A methionine in a loop of RsfS, the bacterial ribosomal silencing factor, forms a distinctive part of the site examined here, and several side chains of the starting nanobody gather around it. All structures and outcomes below are model predictions that have not been tested experimentally.

Target sequence: MAIKKLLDVVLTSLDNGKAADVDIFDVKKITSMSDYILIASGNSRRQVNALADKLIQNVKENKFETLGVEGKAEGEWVLVDLGDIIVHIMHPSSREYYQLEKLWRNSH

Starting nanobody: QGQLVESGGGLVQPGGSLRLSCADAGDIFGNVAMAWYRQAPGKERELVARILLLGLTNYADFVKGRFTISRDNAKSTLYLQMNSLKPEDTAMYYCARLSRLPDGEFKLYWGQGTRVTVSA

Predicted complex (target, then binder):
């Protein structure tokens, strides 16, 4: 119930801020660390920071807590920890550079 | 799967300290999240602490303030510093890594565990 509302707040906030390439991963059956992991892009460092700021504001206005935020100073990769939802907001250059899928492939 | 190897467990008196280590033999360290879990006899496995990419940490309510999770990317090693240990902390401690596979799905990997015993 509360997690569905939080997910709606996050998705609405990212959509209103024009986030690109939003990926949603339901990890409830995989781990107890979190319920969802979201990965989204902002087209500029300014938009990345604005997306993060607006997300944090909207979460607070809907009576949810933000547990932590990292990466806002430069706006290339901002991580917003909402507890049950972990949100990555990334500039496309950082998303391409880290290539999250490729970083994980070599675990085999 | 056997890429995570825990060490540093042992027998310690109440009030003592231990540092657990988890070596990750995989090519990639610092994936989406890593964590320490514990399982006491007769109980379910429970989250102790987690660390996210970029270093954000979170702790279970029962261990906050006494334990510190950290990692050293150069050594591909995750740590749990445990201070002010209590008999209730007696458990098998497991390292876990949440990784994203090439097909886009997440998978949780576990180590074999290291035993911590806190007794007078």
């Amino acid at each position: 119930m509360a997690i569905k509302k939080l997910l709606d707040v996050v998705l609405t906030s990212l959509d209103n801020g024009k986030a690109a390439d939003v990926d949603i991963f339901d990890v409830k059956k995989i781990t107890s660390m979190s319920d969802y992991i979201l990965i989204a892009s902002g087209n500029s460092r300014r938009q990345v920071n604005a997306l993060a700021d607006k997300l944090i504001q909207n979460v607070k206005e809907n009576k949810f807590e933000t547990l932590g935020v990292e990466g806002k100073a430069e706006g290339e990769w901002v991580l917003v920890d909402l507890g049950d939802i972990i949100v990555h907001i990334m500039h496309p250059s950082s998303r391409e550079y880290y290539q999250l899928e490729k970083l994980w492939r070599n675990s085999h | 799967q056997g890429q995570l190897v825990e060490s540093g467990g042992g027998l310690v008196q109440p009030g003592g300290s231990l540092r657990l280590s988890c070596a990750d033999a995989g090519d990639i360290f610092g994936n989406v999240a890593m964590a320490w879990y514990r399982q006491a006899p007769g109980k379910e496995r429970e989250l102790v602490a987690r660390i996210l990419l970029l270093g954000l940490t979170n702790y279970a309510d029962f261990v906050k303030g006494r334990f510190t999770i950290s990692r050293d990317n150069a050594k591909s090693t995750l740590y749990l510093q445990m201070n002010s240990l209590k008999p209730e902390d007696t458990a098998m401690y497991y390292c876990a890594r949440l990784s994203r596979l090439p097909d886009g799905e997440f998978k949780l990997y576990w180590g074999q565990g290291t035993r911590v015993t806190v007794s007078a």

Residues are numbered sequentially along each chain, not by an antibody scheme. The methionine, target Met33, meets binder Ala35, Tyr37, Leu47, Arg50 and Leu98, while CDR2 and CDR3 cover largely hydrophobic patches nearby.

## Variant 1: Phe29Tyr

Phe29Tyr adds a hydroxyl to a CDR1 residue that has no consistent target contact. The predicted effect is a tighter hold, and the variant becomes the parent sequence, on which further substitutions are made. Tyr29 rests against target Asn106. The hydroxyl may suit this polar surface, although the whole binder also shifts, so the gain need not come from that contact.

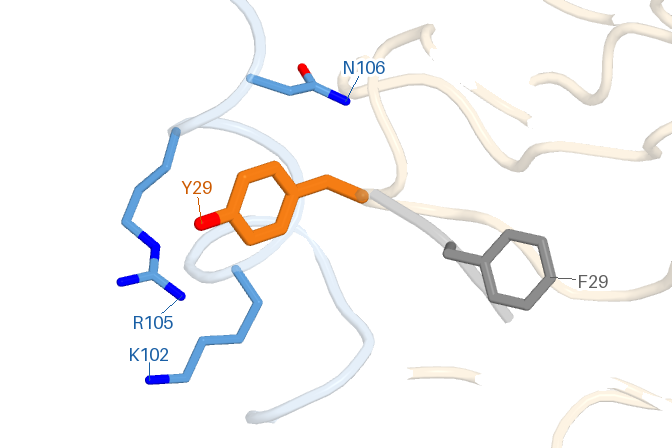
Phe29Tyr near target Lys102, Arg105 and Asn106 (blue), with the old side chain (gray) overlaid on the pose of the new one (orange). In every panel, a dashed line is a polar contact in that particular model; only those that persist from model to model count as bonds in the text.

## Variant 2: Asn58Gly

Asn58Gly removes a CDR2 side chain that lies against target Leu67. Predicted affinity is greatly diminished versus the parent sequence, which is kept. The variant has no reliable binding pose. Lost packing and the greater backbone flexibility of glycine could both contribute.

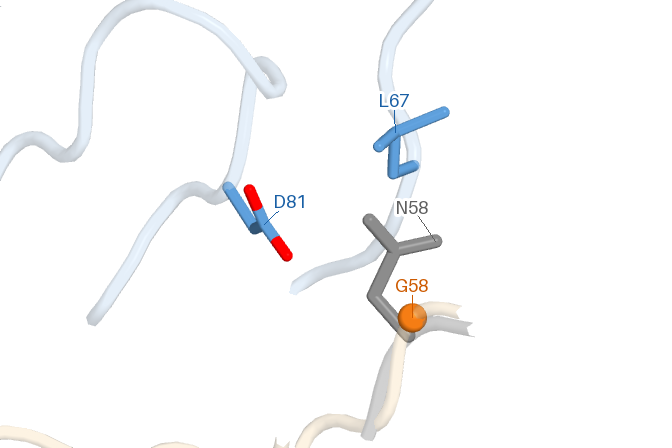
Asn58Gly with target Leu67 and Asp81.

## Variant 3: Leu52Trp

Leu52Trp enlarges a CDR2 residue seated on target Leu79, Asp81 and Ile86. With this substitution, affinity is expected to decrease, so leucine stays. Tryptophan keeps target Leu79 and Ile86 and reaches Ser34 and Ile37, but leaves Asp81. Packing is also lost between binder Arg50 and target Met33, and between binder Leu56 and target Val69, suggesting that the large ring displaces its neighbours.

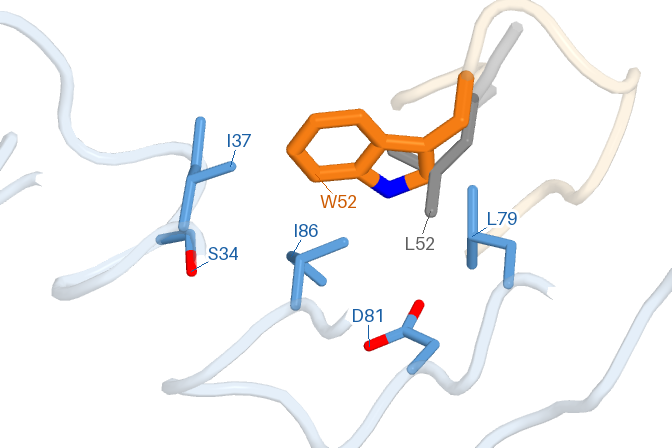
Leu52Trp with target Ser34, Ile37, Leu79, Asp81 and Ile86.

## Variant 4: Leu98Ile

Leu98Ile moves the branch point of a CDR3 side chain touching target Thr31 and Met33. All told, the variant is predicted to bind far more weakly and is set aside. It cannot be placed on the target with confidence. Because size and hydrophobicity hardly change, the shape of leucine probably matters here.

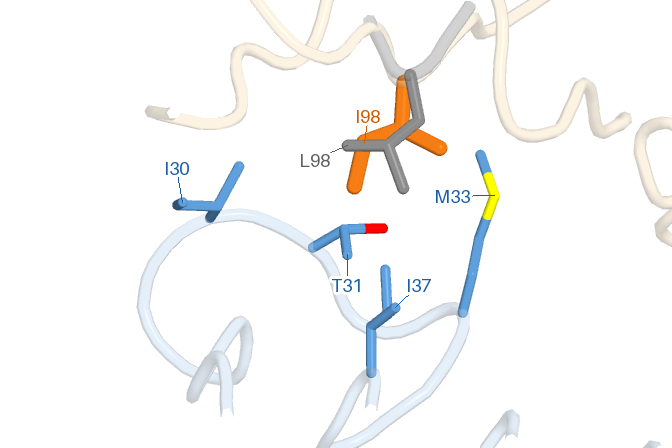
Leu98Ile with target Ile30, Thr31, Met33 and Ile37.

## Variant 5: Arg100Leu

Arg100Leu removes the charge of a CDR3 residue lying against target Phe25. Relative to the parent sequence, modelled binding is essentially unchanged, and arginine is kept. Leucine gives up target Phe25 and only grazes target Tyr98, which suggests that the arginine contact contributes little.

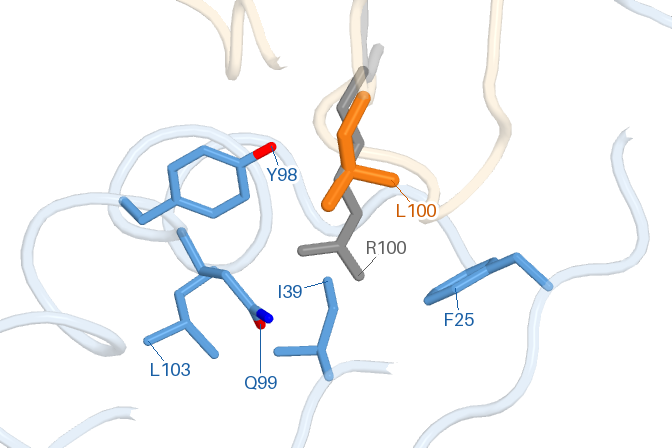
Arg100Leu with target Phe25, Ile39, Tyr98 and Gln99.

## Variant 6: Leu52Ile

Leu52Ile exchanges the CDR2 leucine on target Leu79, Asp81 and Ile86 for its isomer. Afterwards, the binder is predicted to hold on more loosely than the parent sequence, which stands. Isoleucine touches the same residues, so the contacts do not explain the loss. Branching closer to the backbone may fit less well.

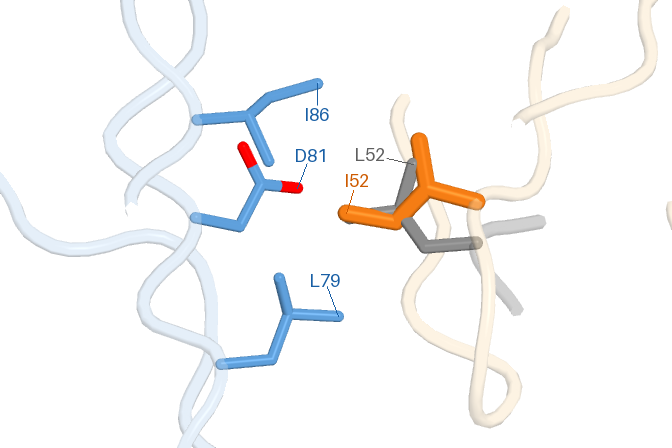
Leu52Ile with target Leu79, Asp81 and Ile86.

## Variant 7: Leu52Phe

Leu52Phe puts an aromatic ring in place of the same leucine, over target Leu79, Asp81 and Ile86. The computed effect is a much looser hold, and leucine again stays. No dependable pose emerges. Size alone is an unlikely cause, since the larger tryptophan costs less; the patch appears to select for the shape of leucine.

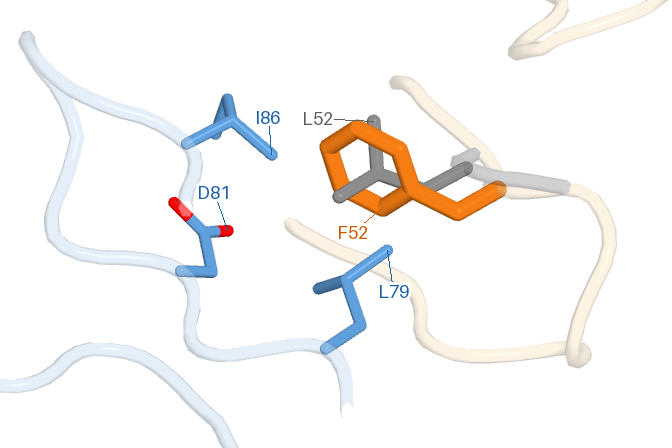
Leu52Phe with target Leu79, Asp81 and Ile86.

## Variant 8: Leu53Val

Leu53Val shortens a CDR2 side chain resting on target Trp77. Predicted affinity is improved, and the substitution joins Tyr29 in the parent sequence. Valine also rests on Trp77, so no new contact accounts for the gain. A compact hydrophobic group may sit more easily against the broad indole ring.

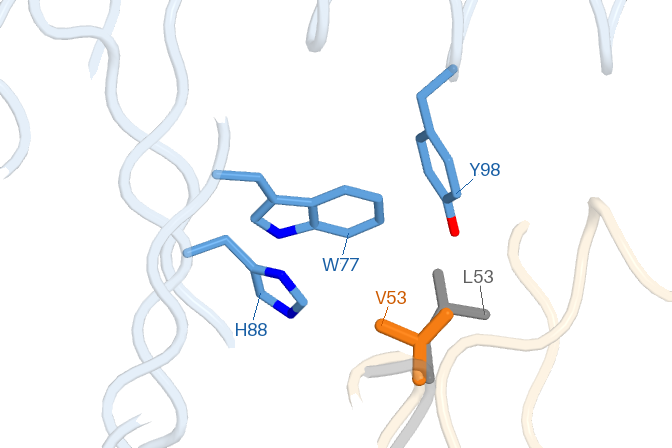
Leu53Val with target Trp77, His88 and Tyr98.

## Variant 9: Tyr29Phe

Tyr29Phe reverts the CDR1 tyrosine, which in the current parent sequence lies against target Lys102 and makes a backbone hydrogen bond with it. With the reversion, affinity is expected to fall sharply, so tyrosine is retained. Phenylalanine loses both interactions and merely brushes target Tyr98, although binder Tyr37 gains a hydrogen bond to the target Met33 backbone. The exchange favors tyrosine in both directions, perhaps because its hydroxyl helps position CDR1.

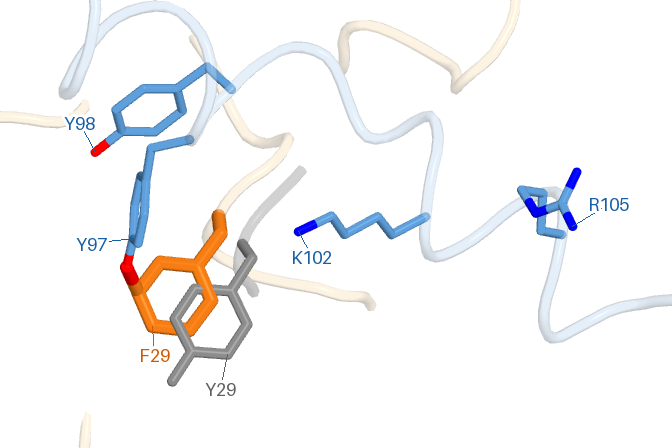
Tyr29Phe with target Tyr97, Tyr98, Lys102 and Arg105.

## Variant 10: Gly30Gln

Gly30Gln adds a polar side chain at a CDR1 position in marginal contact with target Lys102. Overall, the variant is predicted to bind about as well as the parent sequence and is not carried forward. Glutamine only skims target Tyr98 and Lys102, consistent with a tolerant position at the rim.

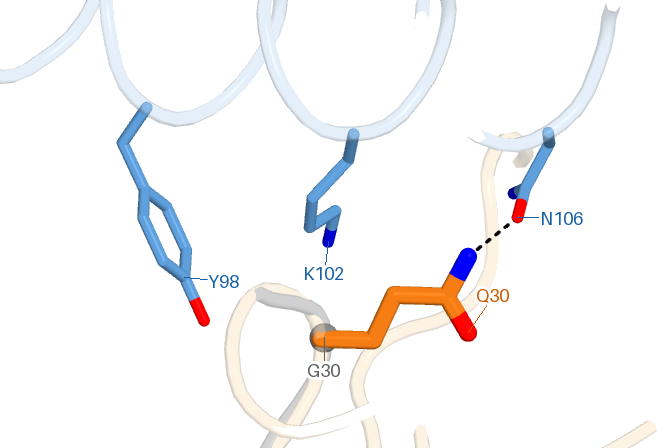
Gly30Gln with target Tyr98, Lys102 and Asn106.

## Variant 11: Leu108Glu

Leu108Glu introduces a negative charge where CDR3 packs against target Ile30 and Thr31. Modelled binding improves, and this variant becomes the parent sequence. Glutamate leaves Ile30 but stays against Thr31 and forms a hydrogen bond to it, a plausible source of the gain because leucine has no polar group to offer.

Other contacts adjust as well. Binder Tyr37 now packs against target Ser32 and bonds to its backbone instead of its side chain. Binder Asn58 regains contact with target Leu67, while binder Tyr29 loses its packing against target Lys102.

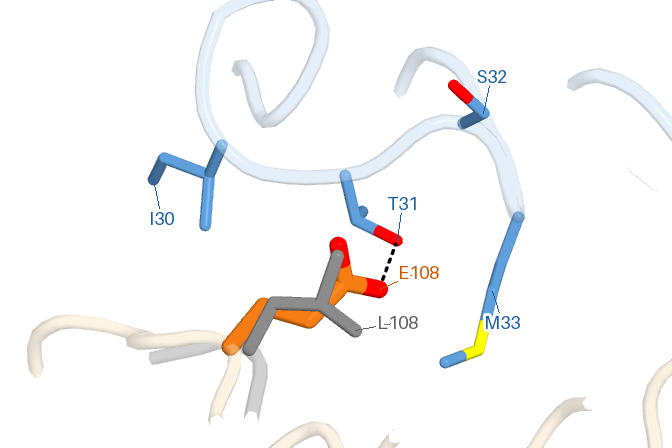
Leu108Glu with target Ile30, Thr31, Ser32 and Met33.

## Variant 12: Ile28Thr

Ile28Thr places a smaller, polar side chain at a CDR1 position with no stable target contact in the parent sequence. The binder is then predicted to hold on about as tightly as before, and isoleucine stays. Threonine makes no lasting contact either, which probably explains the neutral result.

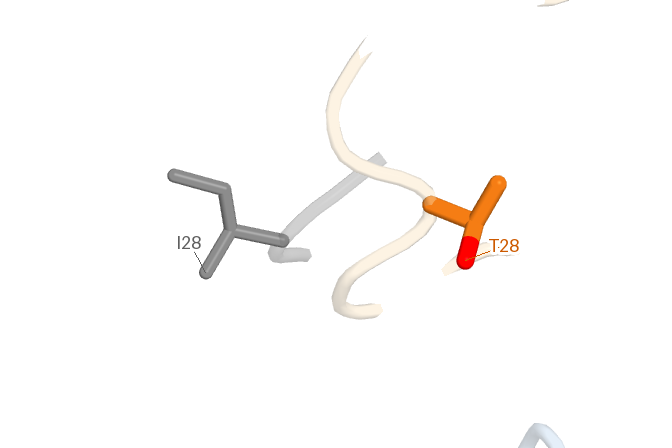
Ile28Thr, with the old binder laid onto the new pose and no target residue close enough to draw.

## Variant 13: Gly104Val

Gly104Val adds a branched side chain where CDR3 only just reaches target Phe25. The predicted effect is a far looser hold, so glycine is kept. The variant yields no trustworthy pose. The loop may need a backbone conformation that glycine adopts easily, or it may lack room for valine.

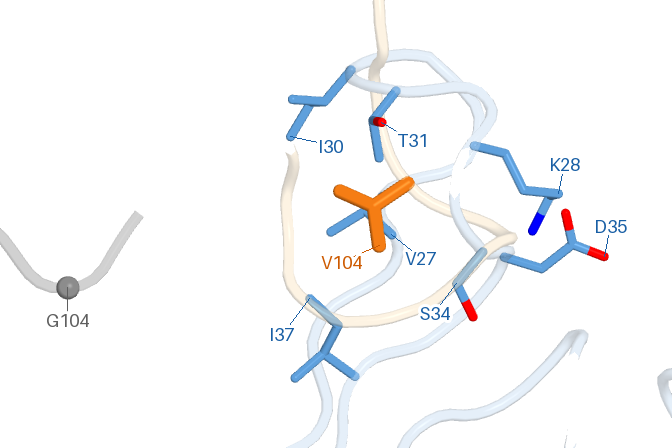
Gly104Val laid onto the parent pose, with target Val27, Lys28, Ile30, Thr31 and Ile37.

## Variant 14: Arg100Leu

Arg100Leu is now made in the parent sequence carrying Val53 and Glu108, where the arginine still touches target Phe25. Predicted affinity is roughly retained, and the substitution is not adopted. Leucine makes only glancing contact with target Phe25 and Ile39, and binder Asn58 loses its packing against target Leu67. Similar outcomes in two backgrounds suggest that this charge is dispensable.

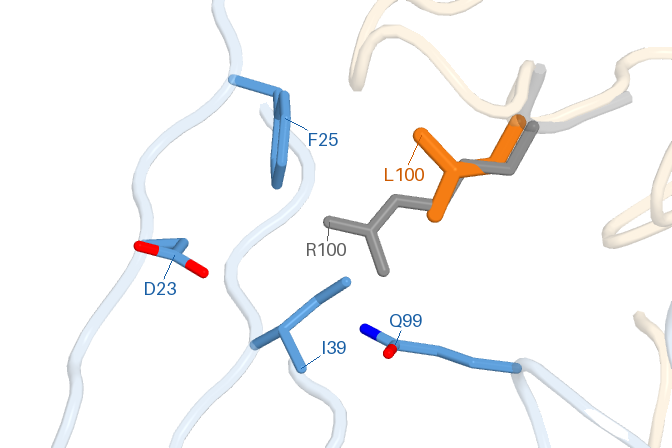
Arg100Leu with target Asp23, Phe25, Ile39 and Gln99.

## Variant 15: Phe106Ser

Phe106Ser removes a CDR3 ring that spans target Phe25, Val27, Ile30 and Ile37. With this substitution, affinity is expected to drop steeply, and phenylalanine stays. The binding pose becomes uncertain. A small, polar serine presumably cannot cover this hydrophobic patch.

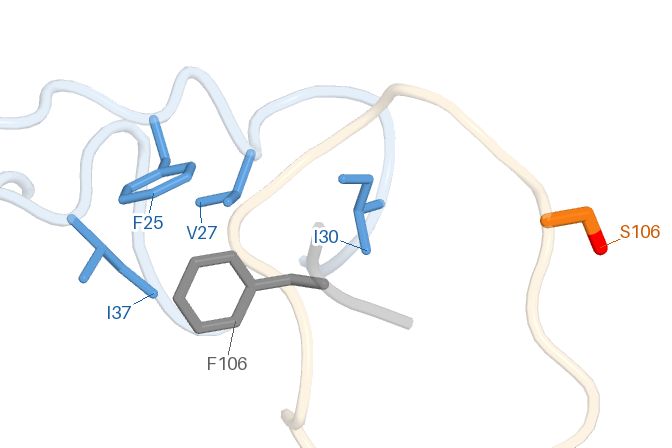
Phe106Ser laid onto the parent pose, with target Phe25, Val27, Ile30 and Ile37.

## Variant 16: Lys107Val

Lys107Val replaces a long, charged CDR3 side chain that lightly touches target Ile30. All told, the variant is predicted to bind much more weakly and is dropped. It has no well-defined pose, and the faint original contact does not explain so large a loss. Valine may disturb the loop that presents binder Phe106 and Glu108.

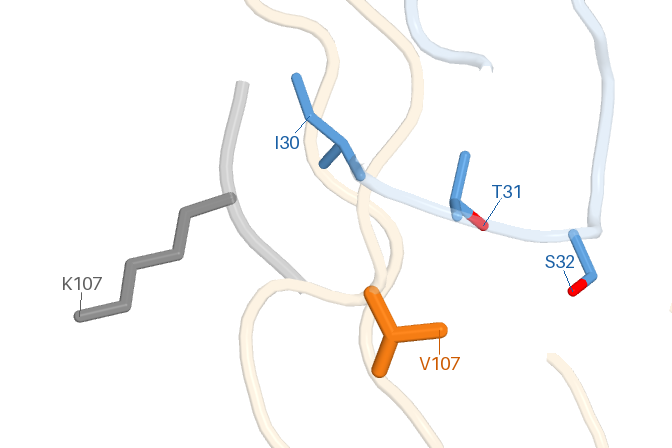
Lys107Val laid onto the parent pose, with target Ile30, Thr31 and Ser32.

## Variant 17: Leu98Glu

Leu98Glu puts a carboxylate where the CDR3 leucine meets target Thr31 and Met33. Relative to the parent sequence, computed binding deteriorates severely, so leucine is retained. No convincing pose is found. Burying a charge beside the methionine is probably costly, and the isoleucine result suggests that hydrophobicity alone is also insufficient.

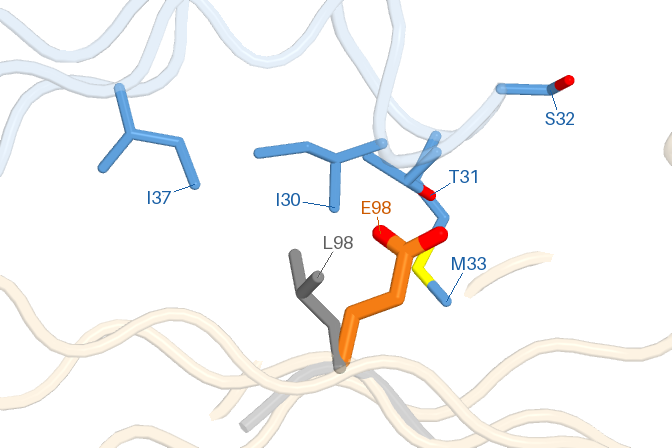
Leu98Glu laid onto the parent pose, with target Ile30, Thr31, Ser32, Met33 and Ile37.

## Best design and target preferences

The highest-ranked design combines Phe29Tyr, Leu53Val and Leu108Glu. It is predicted to bind far better than the starting nanobody, and its interface is modelled with confidence.

Final sequence: QGQLVESGGGLVQPGGSLRLSCADAGDIYGNVAMAWYRQAPGKERELVARILVLGLTNYADFVKGRFTISRDNAKSTLYLQMNSLKPEDTAMYYCARLSRLPDGEFKEYWGQGTRVTVSA

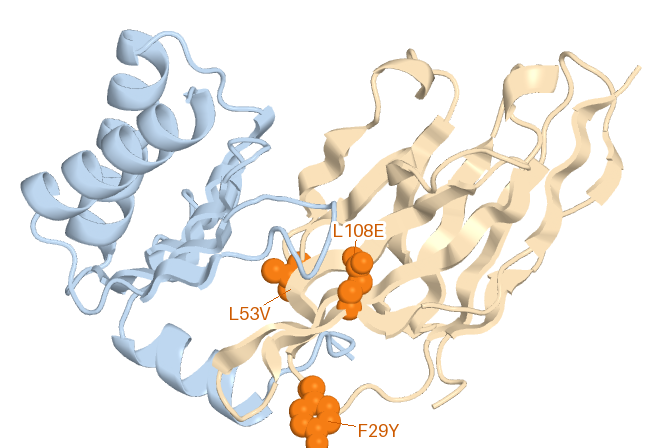
The final complex, with the target pale blue, the binder pale orange and the substituted side chains Tyr29, Val53 and Glu108 as orange spheres.

The predictions favor a binder that surrounds target Met33 with the nonpolar Ala35, Leu47 and Leu98 and offers polar partners alongside. Binder Tyr37 and Glu108 hydrogen-bond to target Thr31, while binder Arg50 bonds to the target backbone at Met33 and Gly83 and forms a salt bridge with Asp81. Hydrophobic side chains cover the target's strands: binder Leu52, Leu54 and Leu56 around target Leu79, a compact Val53 on target Trp77, and the Phe106 ring on the patch around target Phe25. Binder positions 35, 37, 47, 50, 54 and 56 are not varied, so their roles rest on modelled contacts alone.

The predictions also favor keeping binder Asn58 against target Leu67, along with Tyr29, Gly104 and Lys107, although these three make little direct contact in the final complex. Binder positions 28, 30 and 100 tolerate the substitutions tried without benefit. The changes to avoid in the binder are aromatic residues at 52, isoleucine at 52 or 98, a negative charge at 98 and a small polar residue at 106.